A surface that mixes carboxylates with aliphatic side chains poses an awkward chemical problem. A binder has to cover the oily parts while leaving the charged groups either in water or beside a suitable partner. The target here, arsenate reductase from a Rhodospirillales bacterium, offered such a surface, formed mostly by helices. All structures and outcomes below were computed, and no binding was measured experimentally.

Target: MIKIYGLKNCDTCRKAMKWLENEKIDYLFHDFRKNELSGDTIINWIEKVSSEQLLNRRGTTWRNLSENEKGLVVSDRIVDLLIKYPSLIKRPVFIFEKNILVGFKEDTQNILKNFRRIV

The binder was a nanobody, numbered sequentially along its chain rather than by an antibody scheme.

Starting binder: EVQLVESGGGLVQPGGSLRLSCAASGRIDNYFAMGWYRQAPGKGRELVAGIDKTEEYKGYADSVKGRFTISRDNAKNTLYLQMNSLRPEDTAVYYCAFFVIIREGGIRGLLIYWGQGTLVTVSS

The two are predicted to dock like this:
Amino acid sequence: MIKIYGLKNCDTCRKAMKWLENEKIDYLFHDFRKNELSGDTIINWIEKVSSEQLLNRRGTTWRNLSENEKGLVVSDRIVDLLIKYPSLIKRPVFIFEKNILVGFKEDTQNILKNFRRIV
Amino acid sequence: EVQLVESGGGLVQPGGSLRLSCAASGRIDNYFAMGWYRQAPGKGRELVAGIDKTEEYKGYADSVKGRFTISRDNAKNTLYLQMNSLRPEDTAVYYCAFFVIIREGGIRGLLIYWGQGTLVTVSS
Repeated sequence: MIKIYGLKNCDTCRKAMKWLENEKIDYLFHDFRKNELSGDTIINWIEKVSSEQLLNRRGTTWRNLSENEKGLVVSDRIVDLLIKYPSLIKRPVFIFEKNILVGFKEDTQNILKNFRRIV
Repeated sequence: EVQLVESGGGLVQPGGSLRLSCAASGRIDNYFAMGWYRQAPGKGRELVAGIDKTEEYKGYADSVKGRFTISRDNAKNTLYLQMNSLRPEDTAVYYCAFFVIIREGGIRGLLIYWGQGTLVTVSS
């Protein structure tokens, strides 16, 4: 079972879910806003993919942060910041077994197809 | 146990420069970021500069942006802070920090390894 985290109204998340359905890949969707993210979950993601790969610096939420607030991403307060502003997390986030993938790109699609074939 | 040792502090005139170093005495496997913090007398400890593990992001407090530069040497496991155009308000004890992810009994947490601190005094 693949878990996908994101925002239900996000175009990339909608494309990912439609693609999974067309590929006949079972998934469970978790909305960042509907299902409160735990600190443990965020720490696990940082550990597996790095904070750099996880952060969404392209949106208005990032641009509206002060420089001091932006600095929290390289501190012990990063988890608090991401819980407060989930839109700072790149989406979708795919979780299957011990793997975490961030974003919906051709590389991600190939990995998800091959995971169903490789045990 | 990992220990962090800062060096490079001292007395300097306004407009001067100092370079701080922070060396780790052991292997740190699960860090995701490093940084420099400072604490002036009677004040709380504040972030000065931070750098992520990949070095693709460097963040600075507004008060030091353009004057201070954070960098690291991966081979020596050493963190640096180049401080230029120093001002009296930069006077503080400077601490390096490594931000580490730990696991105990299936519970994940964040741990901070702090150095002992190095005093920087900027005085005319």

Each mutant was compared with its parent, the best design up to that point. The starting binder could not be placed reliably on the target.

For the I101F mutant, changed in CDR3, the interface was predicted to be worse. An aromatic ring replaced a branched aliphatic side chain, but neither version had a trustworthy pose, so contacts could not explain the loss.

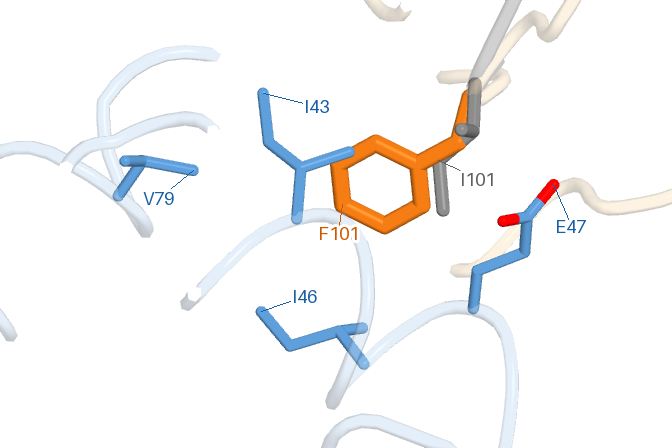
I101F is shown near target I43, I46, E47 and V79, with the old side chain gray, the new one orange and target residues blue. These views use one predicted model apiece and draw its polar contacts as dashes; only those that persist from model to model count as bonds in the text.

In the I107V mutant, predicted binding was about as strong as in the parent. Trimming one carbon from this CDR3 side chain left the placement unresolved, and the change was not kept.

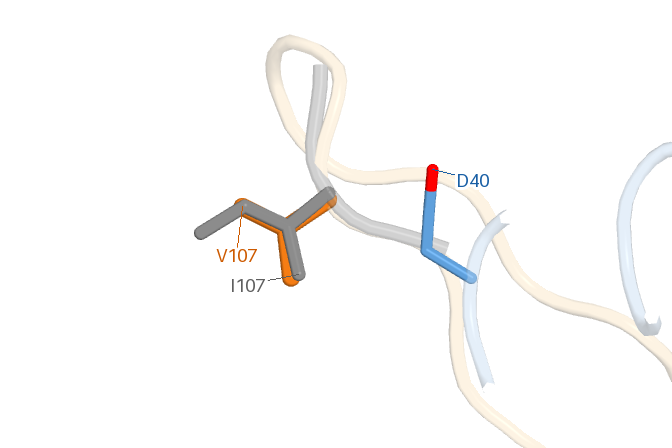
I107V is shown near target D40.

G50Y, in CDR2, was likely detrimental to binding. Putting a large ring where there had been no side chain can crowd neighbours, though without a dependable pose the cause remained unknown.

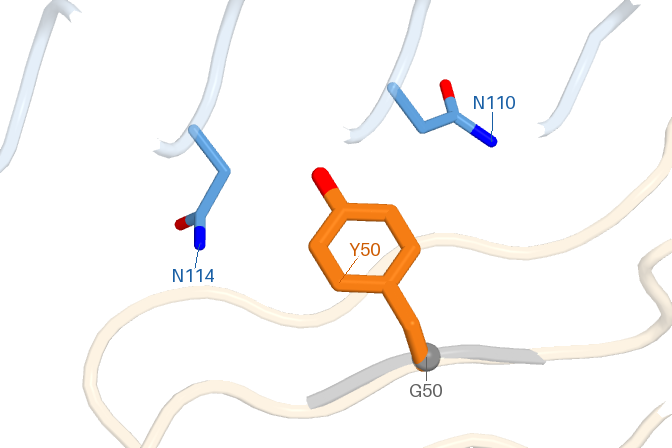
G50Y is shown near target N110 and N114, with the old binder laid onto the new pose.

Relative to the parent, I101L weakened the modelled association, and the pose stayed uncertain. Leucine has the same size as isoleucine but branches farther from the backbone. Taken with the phenylalanine result, this hinted that shape mattered here as well as hydrophobicity.

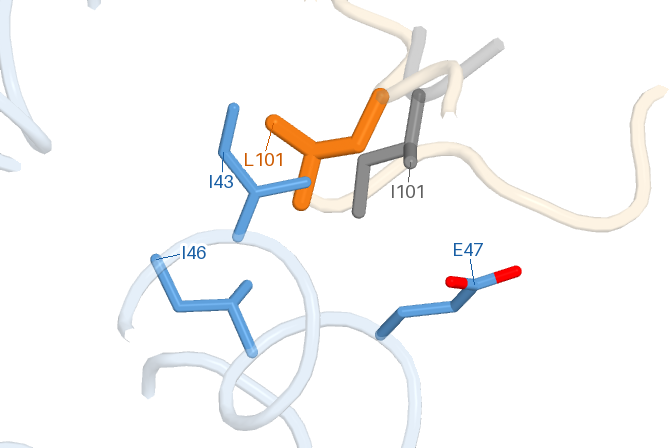
I101L is shown near target I43, I46 and E47.

With Y57A, affinity was expected to fall. The change removed a phenol ring from CDR2, but there was still no reliable complex in which to trace the effect. The starting binder remained the parent.

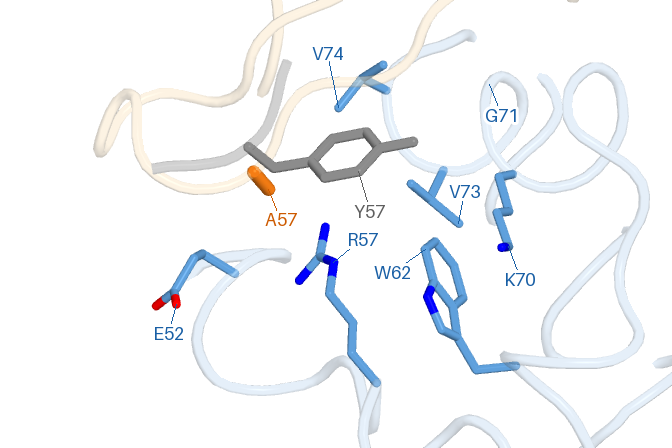
Y57A is shown near target E52, R57, W62, K70, V73 and V74.

The F99H mutant, changed in CDR3, was predicted to bind better. Where phenylalanine had given no credible placement, histidine gave a defined one. It lay against target S75 and D76 and hydrogen bonded to the backbone of V74 and D76. Exposed backbone at the edge of a loop offers polar groups that an imidazole can pair with and a phenyl ring cannot, which plausibly explained the gain. This mutant became the parent.

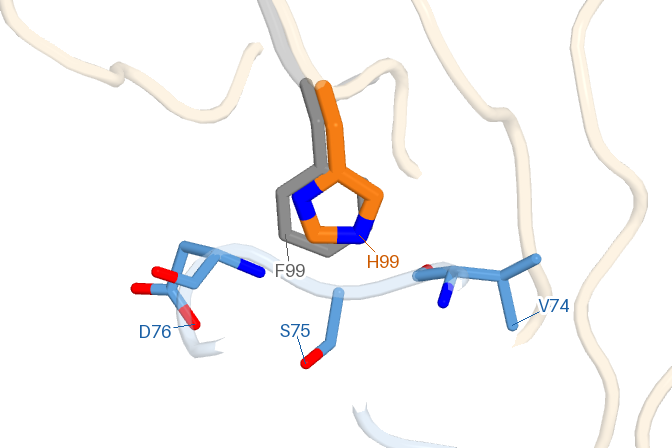
F99H is shown near target V74, S75 and D76.

In the H99W mutant, computed binding was far weaker than in the parent. The defined pose vanished, and with it the histidine's backbone contacts. Tryptophan can also donate a hydrogen bond, but its ring system is larger and holds the donor elsewhere. All three residues tried here were consistent with a preference for a compact polar ring.

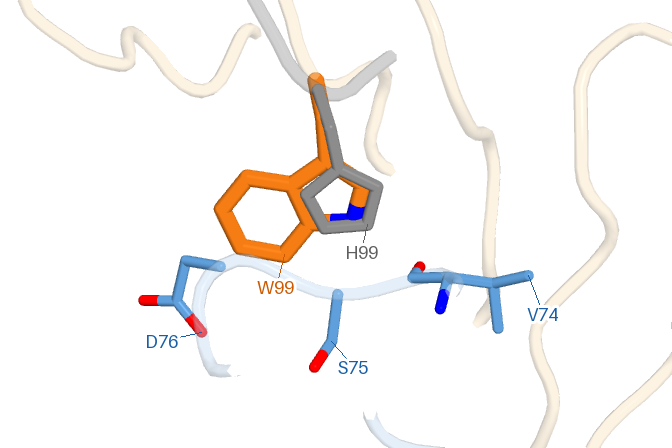
H99W is shown near target V74, S75 and D76.

R108L, also in CDR3, was likely harmful to binding. The arginine had formed salt bridges with target D40 and E47, hydrogen bonded to N44 and rested against I43, while its backbone hydrogen bonded to D40. With leucine, the binder could no longer be placed with confidence. These target residues line one face of a helix, and leucine presumably lacked both the reach and the charge to serve them.

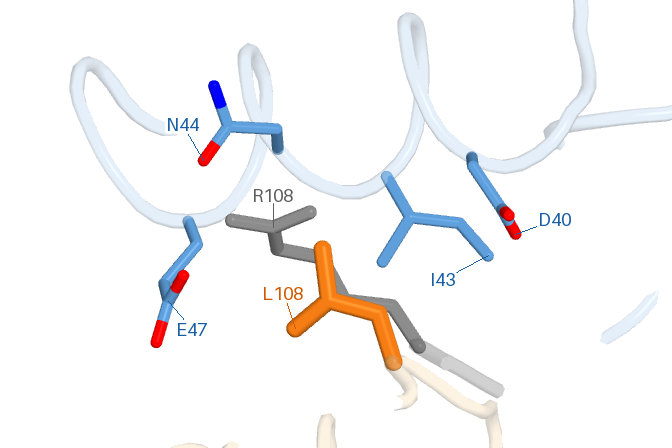
R108L is shown near target D40, I43, N44 and E47.

Relative to the parent, D52Y+Y57L+R108F greatly weakened the predicted association and left no reliable pose. In CDR2, binder D52 had touched target E52, and binder Y57 had nestled among target R57, W62, V73 and V74. The arginine's salt bridges were also given up. The earlier losses at positions 57 and 108 made both suspects, but the damage could not be divided among the three changes.

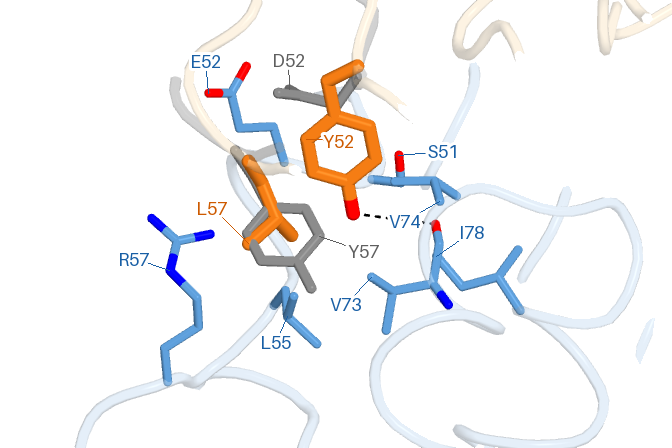
Y57L and D52Y are shown near target S51, E52, L55, R57, V73, V74 and I78.

With I112T, in CDR3, affinity was expected to rise. Isoleucine had simply leaned on target D76, whereas threonine hydrogen bonded to it. A small hydroxyl-bearing side chain is probably a better neighbour for a carboxylate than a hydrocarbon is. Binder H99 lost its hydrogen bond to the D76 backbone, yet the balance was favorable, and this mutant became the parent.

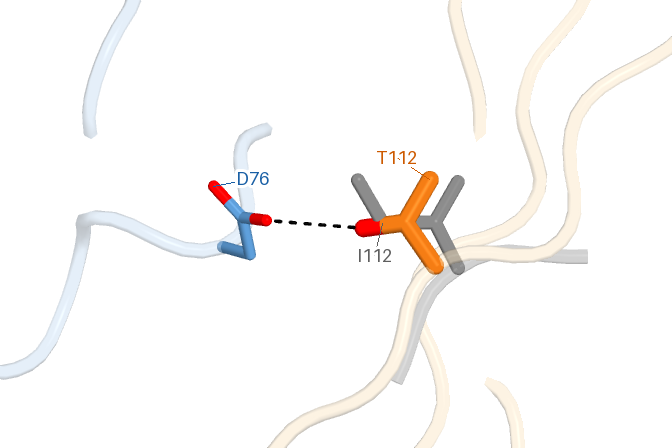
I112T is shown near target D76.

For the T112V mutant, the modelled interface was worse. Valine is nearly the same shape as threonine, with a methyl in place of the hydroxyl, so this was a clean test of polarity. The hydrogen bond to target D76 gave way to plain packing, and binder H99 regained its bond to the D76 backbone. Smaller size alone therefore seemed insufficient to explain threonine's advantage.

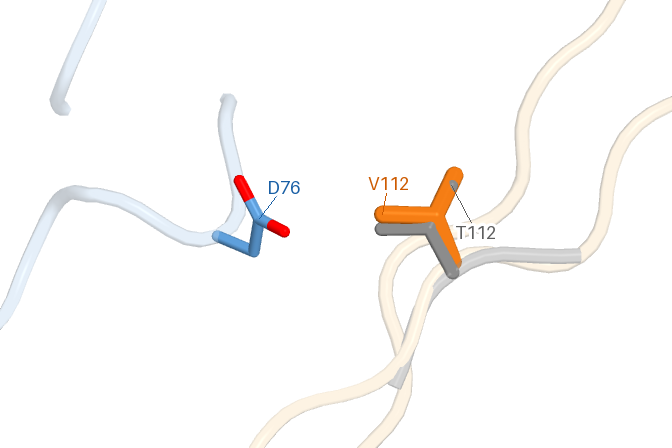
T112V is shown near target D76.

In the G109M mutant, predicted binding was weaker than in the parent. Both residues only grazed target I43, so the contacts did not account for the result. Glycine may have allowed CDR3 a backbone shape that methionine disfavored.

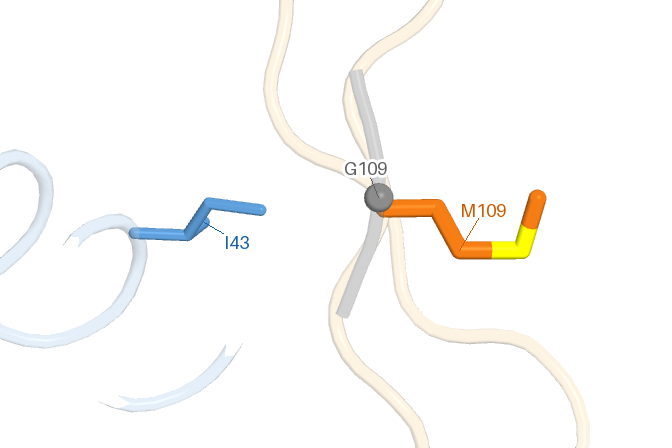
G109M is shown near target I43.

K58T was likely neutral for binding. Neither side chain at this CDR2 position made lasting contact with the target, which fitted the indifference to losing a positive charge. The parent kept its lysine.

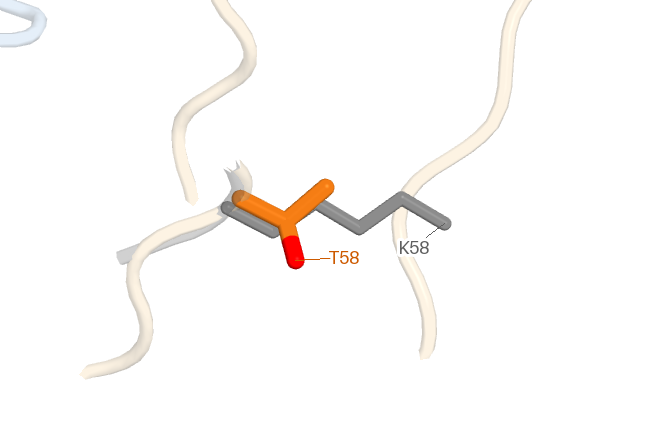
K58T is shown with no target residue close enough to be drawn.

Relative to the parent, T112Y greatly weakened the computed association. Threonine's hydrogen bond to target D76 disappeared along with any dependable pose. Tyrosine carries a hydroxyl too, but at the far end of a bulky ring. Together with isoleucine and valine, it suggested that this position needed a side chain both small and polar.

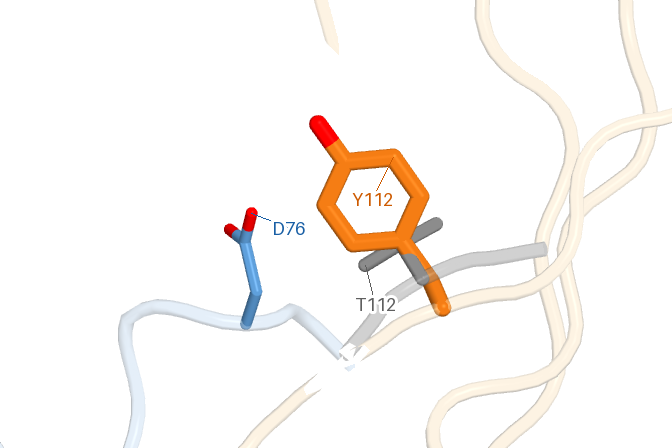
T112Y is shown near target D76.

With L110I, in CDR3, affinity was expected to hold about steady. Leucine had touched target I43 and D76, while isoleucine touched only D76, and binder T112 lost its hydrogen bond to D76. That this cost nothing evident warned against crediting threonine's benefit entirely to that bond. The change was not kept on its own.

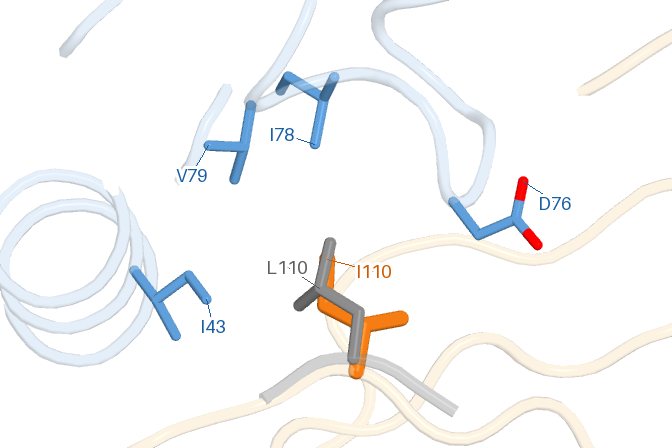
L110I is shown near target I43, D76, I78 and V79.

The E56S+L110I+L111K mutant was predicted to bind better. In CDR2, binder E56 had sat close to the like charge of target E52, and serine kept the contact without that repulsion. This time I110 touched both target I43 and D76, while position 111 made no persistent contact as either leucine or lysine. Elsewhere, binder Y57 gained packing against target K70 and binder I101 against target I46, although the T112 hydrogen bond to D76 was lost.

Relief of repulsion was an attractive explanation, since L110I alone had been neutral. However, lysine could also have helped indirectly near an acidic surface, and neither E56S nor L111K was tested alone. All three changes were carried forward.

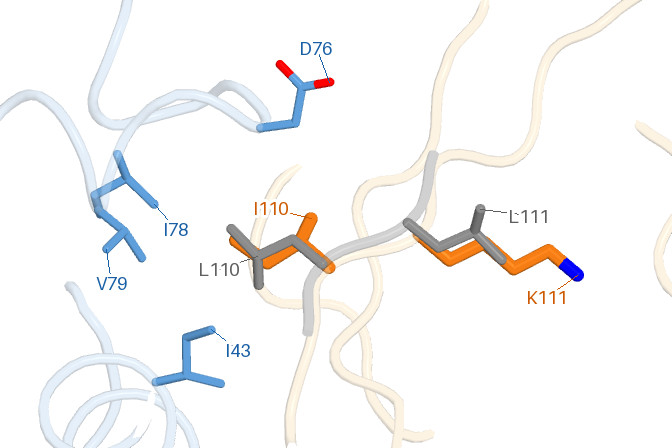
L110I and L111K are shown near target I43, D76, I78 and V79.

That mutant was the best design overall, differing from the start by E56S+F99H+L110I+L111K+I112T. It was predicted to bind far better than the starting binder, with an interface modelled at moderate confidence.

Final binder: EVQLVESGGGLVQPGGSLRLSCAASGRIDNYFAMGWYRQAPGKGRELVAGIDKTESYKGYADSVKGRFTISRDNAKNTLYLQMNSLRPEDTAVYYCAFHVIIREGGIRGIKTYWGQGTLVTVSS

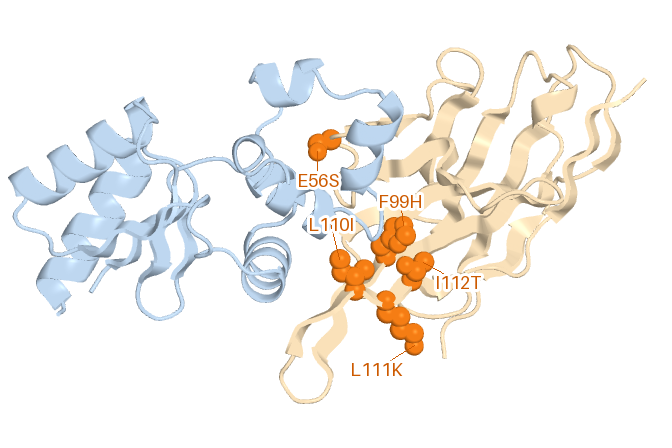
The whole final complex is shown with the target pale blue, the binder pale orange and the side chains that differ from the start as orange spheres.

The predictions favored positive charge against the target's acidic helix. Binder R108 bridged target D40 and E47, and R103 also paired with E47, though near the like charge of K48. Beside these, the target's hydrophobic patch took nonpolar side chains: binder I101 covered I43 and I46, I110 met I43, and F32 met I46 and I78. Binder Y57 supplied a broad ring against target R57, W62, K70, V73 and V74. Smaller, untested contacts came from binder A33 on target V74, L47 on G71, and a framework salt bridge from K65 to E67.

Around target S75 and D76, the models favored compact polar residues, histidine at 99 and threonine at 112, even though their hydrogen bonds did not persist in the final complex. More tentatively, they favored an uncharged residue at 56, opposite target E52. They disfavored bulky rings at 50, 99 and 112, hydrocarbon side chains at 108 and 112, and the replacements tried for Y57, I101 and G109.